The target is bacterial 4-hydroxybenzoyl-CoA thioesterase.

Target sequence: MTERLDAYRDRLRGFLPDLLGVRLLEVSPERVTAELEVRRELCTVPGILHGGAIMAFADTLGAVATVATIPPGAGTTTIESKSNFFAPGREGTVVRGETTPLHKGRRTMTWQTRVTDPDGRLLAVVTQTQLISPPEGP

Starting nanobody, numbered sequentially along its chain: QWQLVESGGGLVQAGGSLRLSCTASGFTLSNYHMGWYRQTAGNEREWVAFISTDNIIWYADSVKGRFTISRDNAKNTVYLQMNSLKPEDTAVYYCAARSVSDPYKYHWGQGTPVTVSS

A model of the two together, with the target as the first chain:
């Protein structure tokens, strides 16, 4: 049976990542990839992808990557996120996010997300740290 | 087909030790997050220990310091070393493999009973 992303998509339904239109493409221990259509509602003037939308996109991917690794019932919370913005994402294009680990530990995980346009131009890099709360015992 | 087979359960005195084994057939264990769970009659399965594909390890508070999970990829086997056993540890112990792409998809073994007498 082929593994599917439906569990992640169902979990996100009705929340901010769904509102943004985040489309997960791959979830694995070493990589999470997704796409985001740059709709007008995600833009700032003069019609480029809002930095806040990029931050929310990357935060989603780092959280998915963490959930893919931690035990059932464990929680995760973003405790640090830093973004560098290099180039505009133009309205009407589809941007790609690729999240890879910088550190995976029992208590924290740090992820780097590269956001690129359809031509492969680097638009932004986000690093973020997720704090892991273990599940409660019986 | 896909199977997880637990072994090593049995009767042991309080304070004693047991080593449970779980051998996978039909799939490569190293590609899955692995865990141990336990269940007493009339209760839901309780998580005990978990080891990620990257060998990051977590334990339930009730067993921390007493139980050790490990994985031998060459033998396609995961272990649970249970030391300082208490009557409260009496349960059927299950091995589980969790998909890396779907955190709710589990493959379960049939279980091995452990009884800890006082």

Every structure and binding outcome here is a computed prediction, and none has been measured.

## Design 1: R98H/V100P

In the starting binder's CDR3, Arg98 hydrogen-bonds to the backbone of target Ala68 and Ile70, and Val100 rests against target Pro29. R98H/V100P likely favors complex formation by a wide margin and becomes the baseline. His98 now contacts target Pro72, while Pro100 keeps the Pro29 contact and adds a backbone hydrogen bond to target Tyr8. Proline may stiffen the loop in a suitable shape, although either mutation could drive the gain.

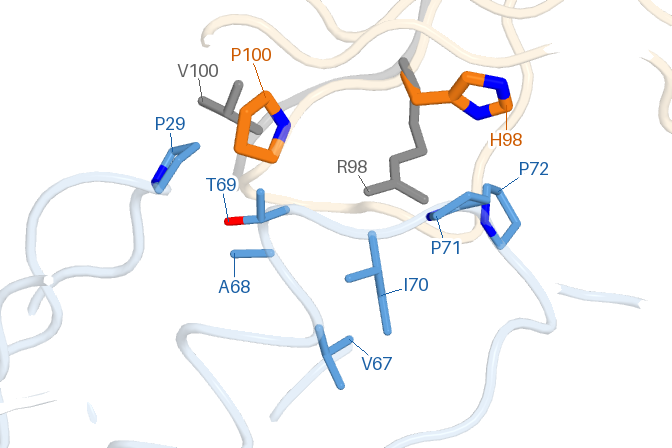
R98H/V100P near target Pro29 and Val67 to Pro72, with old side chains gray, new ones orange and target residues blue. Throughout, dashed lines are the polar contacts of just the one model drawn; the text counts only contacts that most of the models share.

## Design 2: P100V/Y104F/Y106T

Binder Pro100 bonds to target Tyr8, Tyr104 lies against target Arg11 and Val67, and Tyr106 touches target Pro72. The predicted effect of P100V/Y104F/Y106T on binding is a reduction, so the baseline stands. Val100 loses the hydrogen bond, Phe104 shifts to target Ala7, and Thr106 has no lasting contact. A less firmly anchored CDR3 is a plausible cause.

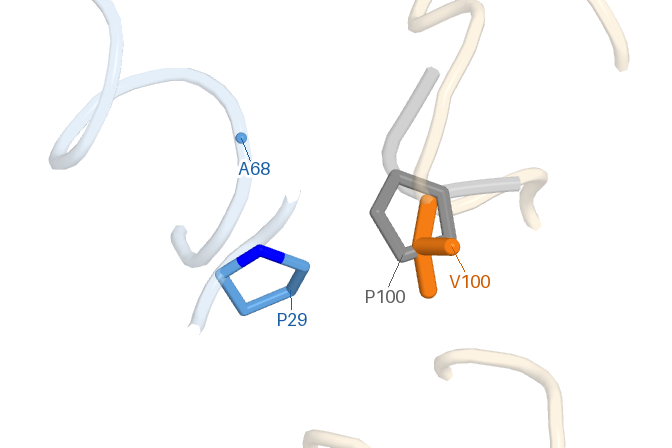
P100V beside target Pro29 and Ala68.

## Design 3: S52N/I57T

In the binder's CDR2, Ser52 only grazes target Thr69, as Ile57 does target Arg106. S52N/I57T probably leaves the binder holding the target more tightly and is carried forward. Asn52 hydrogen-bonds to the Thr69 backbone, while Thr57 stays peripheral. Elsewhere, binder Ile56 gains contact with target Gly105, and Tyr104 bonds to target Arg11. The asparagine amide may help by spanning a gap too wide for serine.

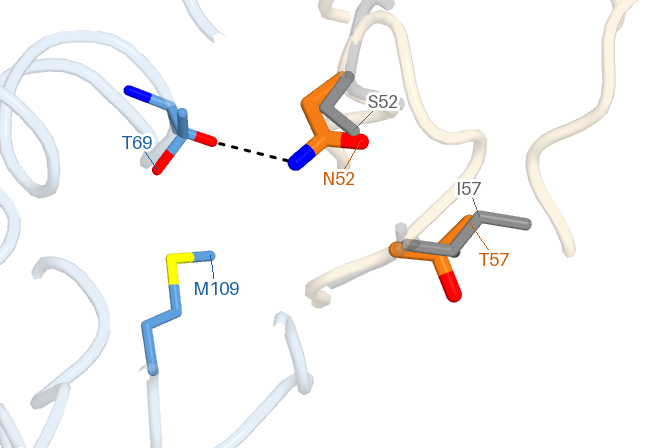
S52N/I57T with target Thr69 and Met109.

## Design 4: F50Y/W58L/Y104W

Binder Phe50 covers target Ile70, Pro71 and Pro72. Binder Trp58 touches target Ile70, Pro71, Arg106, Met109 and Pro134 and bonds to the Arg106 backbone, while Tyr104 engages target Arg11 and Val67. Modeling suggests that the binder loses much of its affinity upon F50Y/W58L/Y104W, and the baseline stays. No reliable pose emerges, so the new contacts are unknown. Leucine lacks the breadth and hydrogen-bond donor of the indole, which may contribute.

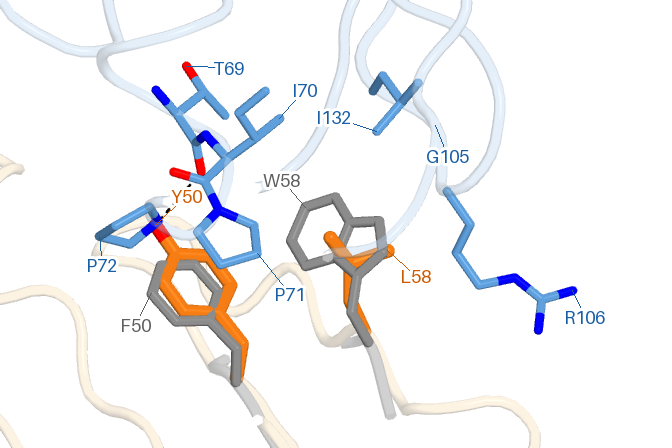
F50Y/W58L with target Thr69 to Pro72, Arg106 and Ile132.

## Design 5: P100V/Y104D

Binder Pro100 hydrogen-bonds to target Tyr8, and Tyr104 bonds to target Arg11 while touching Val67. P100V/Y104D likely disfavors complex formation and is dropped. Asp104 forms a salt bridge with Arg11, but the Tyr8 bond and the aromatic packing disappear. The charge pair apparently cannot make up for removing both rings.

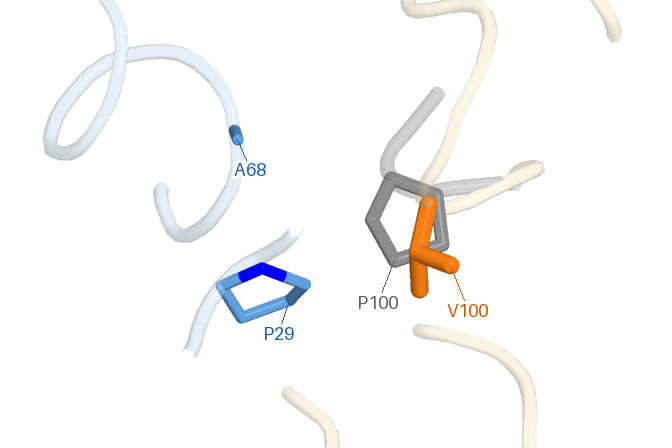
P100V with target Pro29 and Ala68.

## Design 6: N52I/P100F/S101L

Binder Asn52 bonds to the target Thr69 backbone, Pro100 meets target Tyr8 and Pro29, and Ser101 brushes target Arg4 and Tyr8. Against the baseline, the computed effect of N52I/P100F/S101L on binding is a large reduction, and it is discarded. Phe100 keeps the Tyr8 bond and spreads over target Val27 to Pro29 and Ala68, and Leu101 contacts Arg4. However, Ile52 touches Thr69 without bonding, and binder Tyr104 loses its bond to target Arg11. The lost polar contacts may outweigh the added hydrophobic surface.

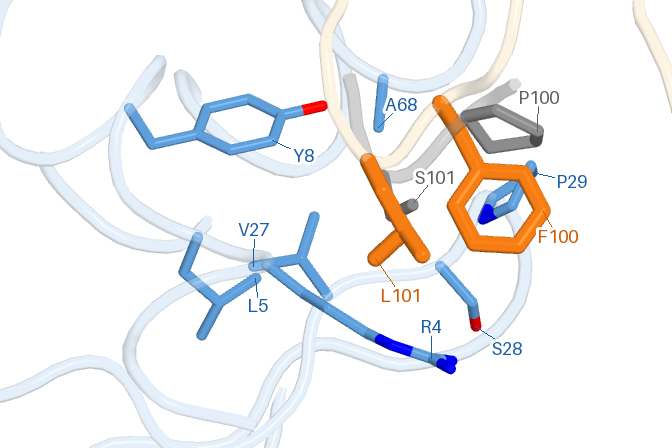
P100F/S101L among target Arg4, Tyr8, Val27 to Pro29 and Ala68.

## Design 7: I56N/Y106F

Binder Ile56 lies along target Lys104, Gly105 and Arg106, and binder Tyr106 touches target Pro72. I56N/Y106F probably loosens binding, leaving the baseline unchanged. Asn56 trades packing against Lys104 for a hydrogen bond to its backbone, while Phe106 retains the Pro72 contact. The new bond may not repay the cost of stripping water from the amide.

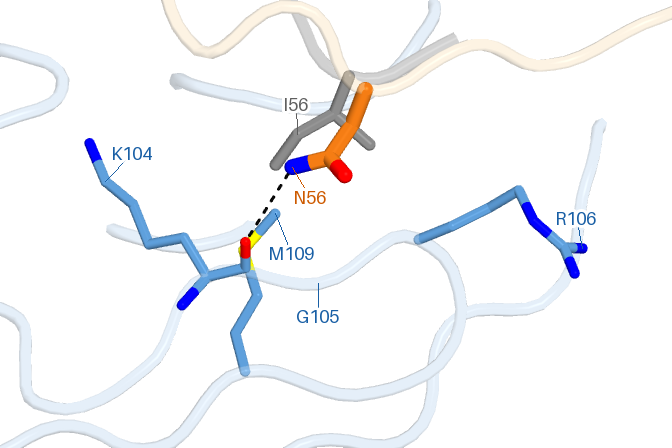
I56N beside target Lys104 to Arg106 and Met109.

## Design 8: I56W/P100W

Binder Ile56 contacts the target's Lys104 to Arg106 stretch, and Pro100 meets target Tyr8 and Pro29. Modeling suggests a loss of affinity upon I56W/P100W, which is not kept. Trp56 adds a bond to the Lys104 backbone, and Trp100 also reaches target Ser28 and Ala68. Binder Trp58 and Tyr104, however, lose target Met109 and Val67 respectively, so the bulky rings may disturb the fit elsewhere.

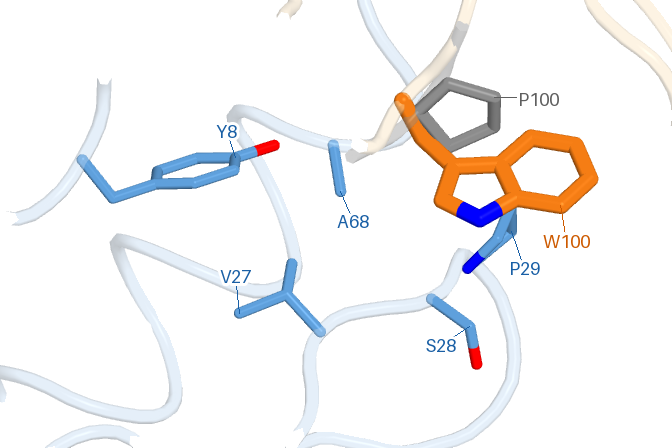
P100W with target Tyr8, Val27 to Pro29 and Ala68.

## Design 9: F50L/P103H

Binder Phe50 spans target Ile70 to Pro72, and Pro103 sits against target Tyr8. F50L/P103H likely disfavors complex formation, and the baseline holds. His103 adds contacts with target Val67, Pro71 and Pro72, including a bond to the Val67 backbone, but Leu50 reaches only Pro71. Losing the aromatic face over the target's prolines may cost more than histidine supplies.

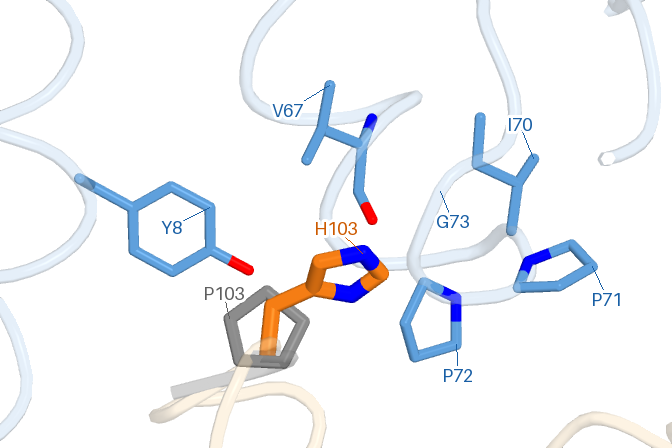
P103H near target Tyr8, Val67, Pro71 and Pro72.

## Design 10: S101T/P103L/Y106V

Binder Ser101 skims target Arg4 and Tyr8, Pro103 touches target Tyr8, and Tyr106 meets target Pro72. The predicted effect of S101T/P103L/Y106V on binding is an improvement, making this the baseline. Thr101 contacts target Ser28, Leu103 covers target Ala7 and Tyr8, and Val106 has no persistent partner. Binder Asp102 gains target Arg4, and Tyr104 switches its hydrogen bond from target Arg11 to Asp10. CDR3 seems to settle better against the target's N-terminal helix, offsetting the lost Pro72 contact.

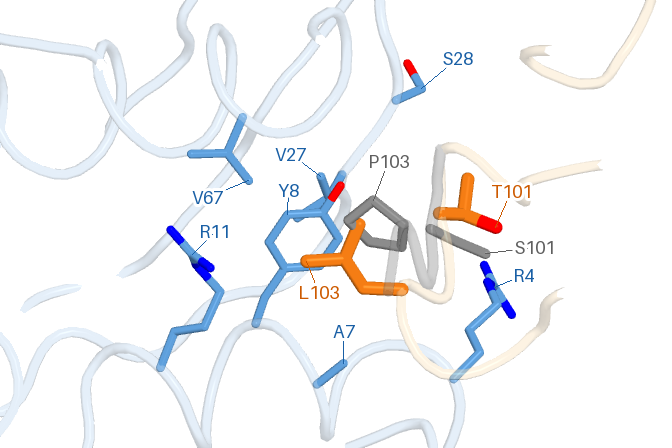
S101T/P103L with target Arg4, Ala7, Tyr8 and Ser28.

## Design 11: F50L/L103F

Binder Phe50 covers target Ile70 to Pro72, and Leu103 rests on target Ala7 and Tyr8. F50L/L103F probably leaves the binder less tightly bound and is set aside. Phe103 extends to target Arg11 and Val67, while Leu50 again retains only Pro71. A second decline with F50L suggests that the ring matters, though neither design isolates it.

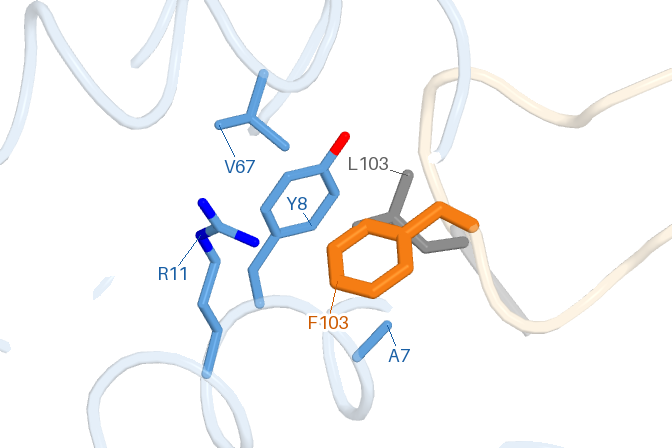
L103F among target Ala7, Tyr8, Arg11 and Val67.

## Design 12: F50W/T101S/Y104F

Binder Phe50 contacts target Ile70 to Pro72, Thr101 touches target Ser28, and Tyr104 lies over target Asp6 and Ala7 while bonding to Asp10. Modeled affinity falls upon F50W/T101S/Y104F, so the baseline remains. Trp50 adds target Thr69, but Ser101 makes only glancing contacts, and Phe104 keeps its packing without the Asp10 bond. The missing tyrosine hydroxyl and threonine methyl may explain the decline.

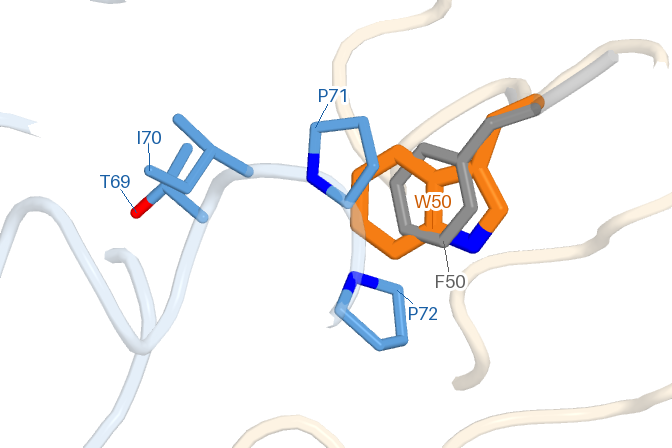
F50W against target Thr69 to Pro72.

## Design 13: D102E/L103Y

Binder Asp102 touches target Arg4, and Leu103 contacts target Ala7 and Tyr8. D102E/L103Y likely disfavors complex formation and is not adopted. Glu102 still meets Arg4, and Tyr103 adds target Val67 and a hydrogen bond to target Arg11. Binder Tyr104 loses its bond to target Asp10, suggesting that the larger neighbor unsettles it.

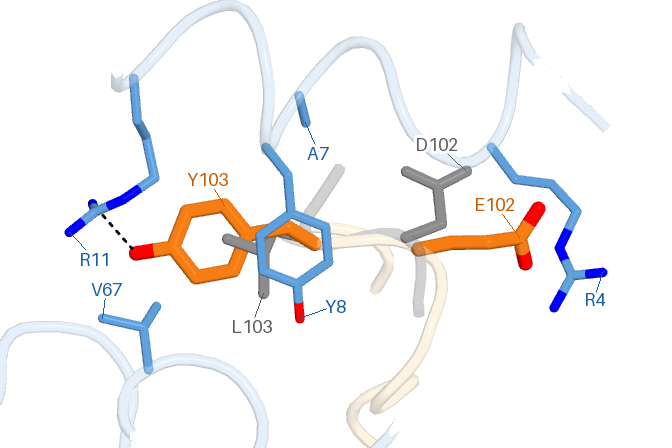
D102E/L103Y with target Arg4, Ala7, Tyr8, Arg11 and Val67.

## Design 14: N52Q/D102E

Binder Asn52 bonds to the target Thr69 backbone, and Asp102 lies against target Arg4. The expected effect of N52Q/D102E on binding is a large reduction, and the baseline is retained. The binder cannot be placed with confidence, so contacts do not explain the result. Glutamine may be too long for the site, but D102E also appears in two unfavorable designs.

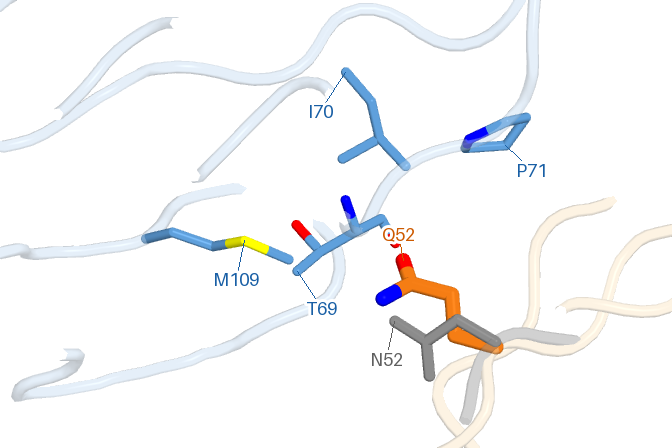
N52Q, laid onto the baseline's pose, with target Thr69 to Pro71 and Met109.

## Design 15: W58F/L103D/Y104E

Binder Trp58 bridges target Ile70, Pro71, Arg106, Met109 and Pro134, while Leu103 and Tyr104 engage target Asp6 to Tyr8 and Asp10. W58F/L103D/Y104E probably leaves the binder far less tightly bound and is rejected. Phe58 retains only Pro71 and Arg106, without the backbone hydrogen bond. Asp103 forms a salt bridge with target Arg11, but Glu104 touches only Ala7. Both the smaller ring and the added negative charge near the target's aspartates may contribute.

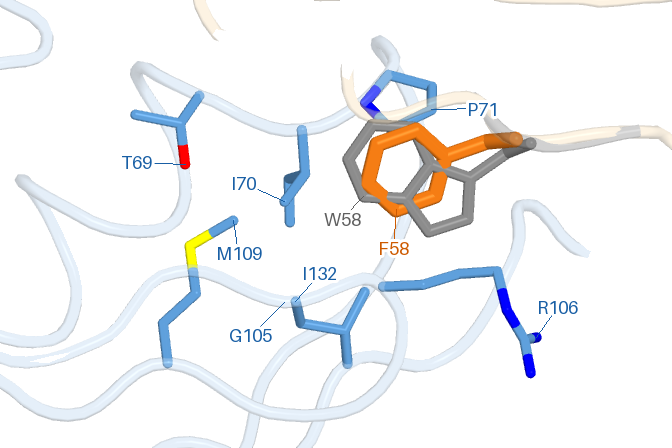
W58F with target Ile70, Pro71, Arg106 and Met109.

## Final design and target preferences

Design 10 is the best overall. It carries S52N/I57T/R98H/V100P/S101T/P103L/Y106V and is predicted to bind far better than the starting nanobody, with a confidently modeled interface.

Final sequence: QWQLVESGGGLVQAGGSLRLSCTASGFTLSNYHMGWYRQTAGNEREWVAFINTDNITWYADSVKGRFTISRDNAKNTVYLQMNSLKPEDTAVYYCAAHSPTDLYKVHWGQGTPVTVSS

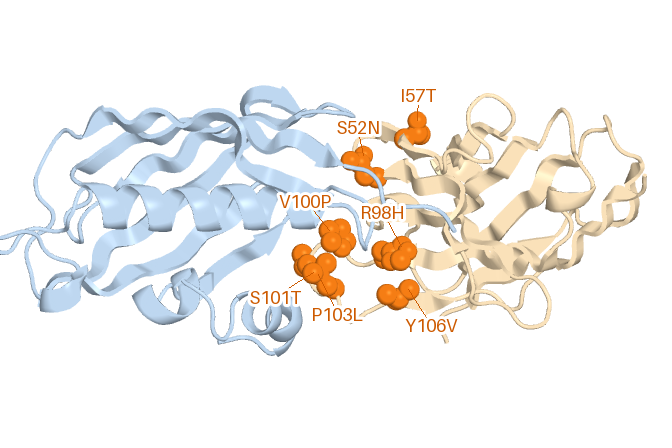
The final complex, with the target pale blue, the binder pale orange and side chains that differ from the start as orange spheres.

Because every design changes several residues, preferences at single positions are inferences. In and around the binder's CDR2, the predictions favor Phe50 and Trp58 as aromatic cover for the target's Ile70 to Pro72 loop, with Trp58 also bonding to the target Arg106 backbone. They also favor the short amide of Asn52 at target Thr69 and the aliphatic Ile56 along target Lys104 to Arg106. Binder His33 bonds to the target Ala68 backbone and Asp54 pairs with target Lys104, though neither is varied.

In CDR3, the predictions favor His98 against target Pro72, a rigid Pro100 at target Tyr8 and Pro29, and Thr101 at target Ser28. Along the target's N-terminal helix, they favor a moderately sized hydrophobic residue, Leu103, beside Tyr104, whose hydroxyl can reach target Asp10.

They weigh against shrinking binder residues 50 or 58, replacing Asn52 or Pro100, placing aromatic rings at 100 or 103, and introducing acids at 103 or 104. Extra contacts and salt bridges often fail to improve predicted binding when these anchors are disturbed.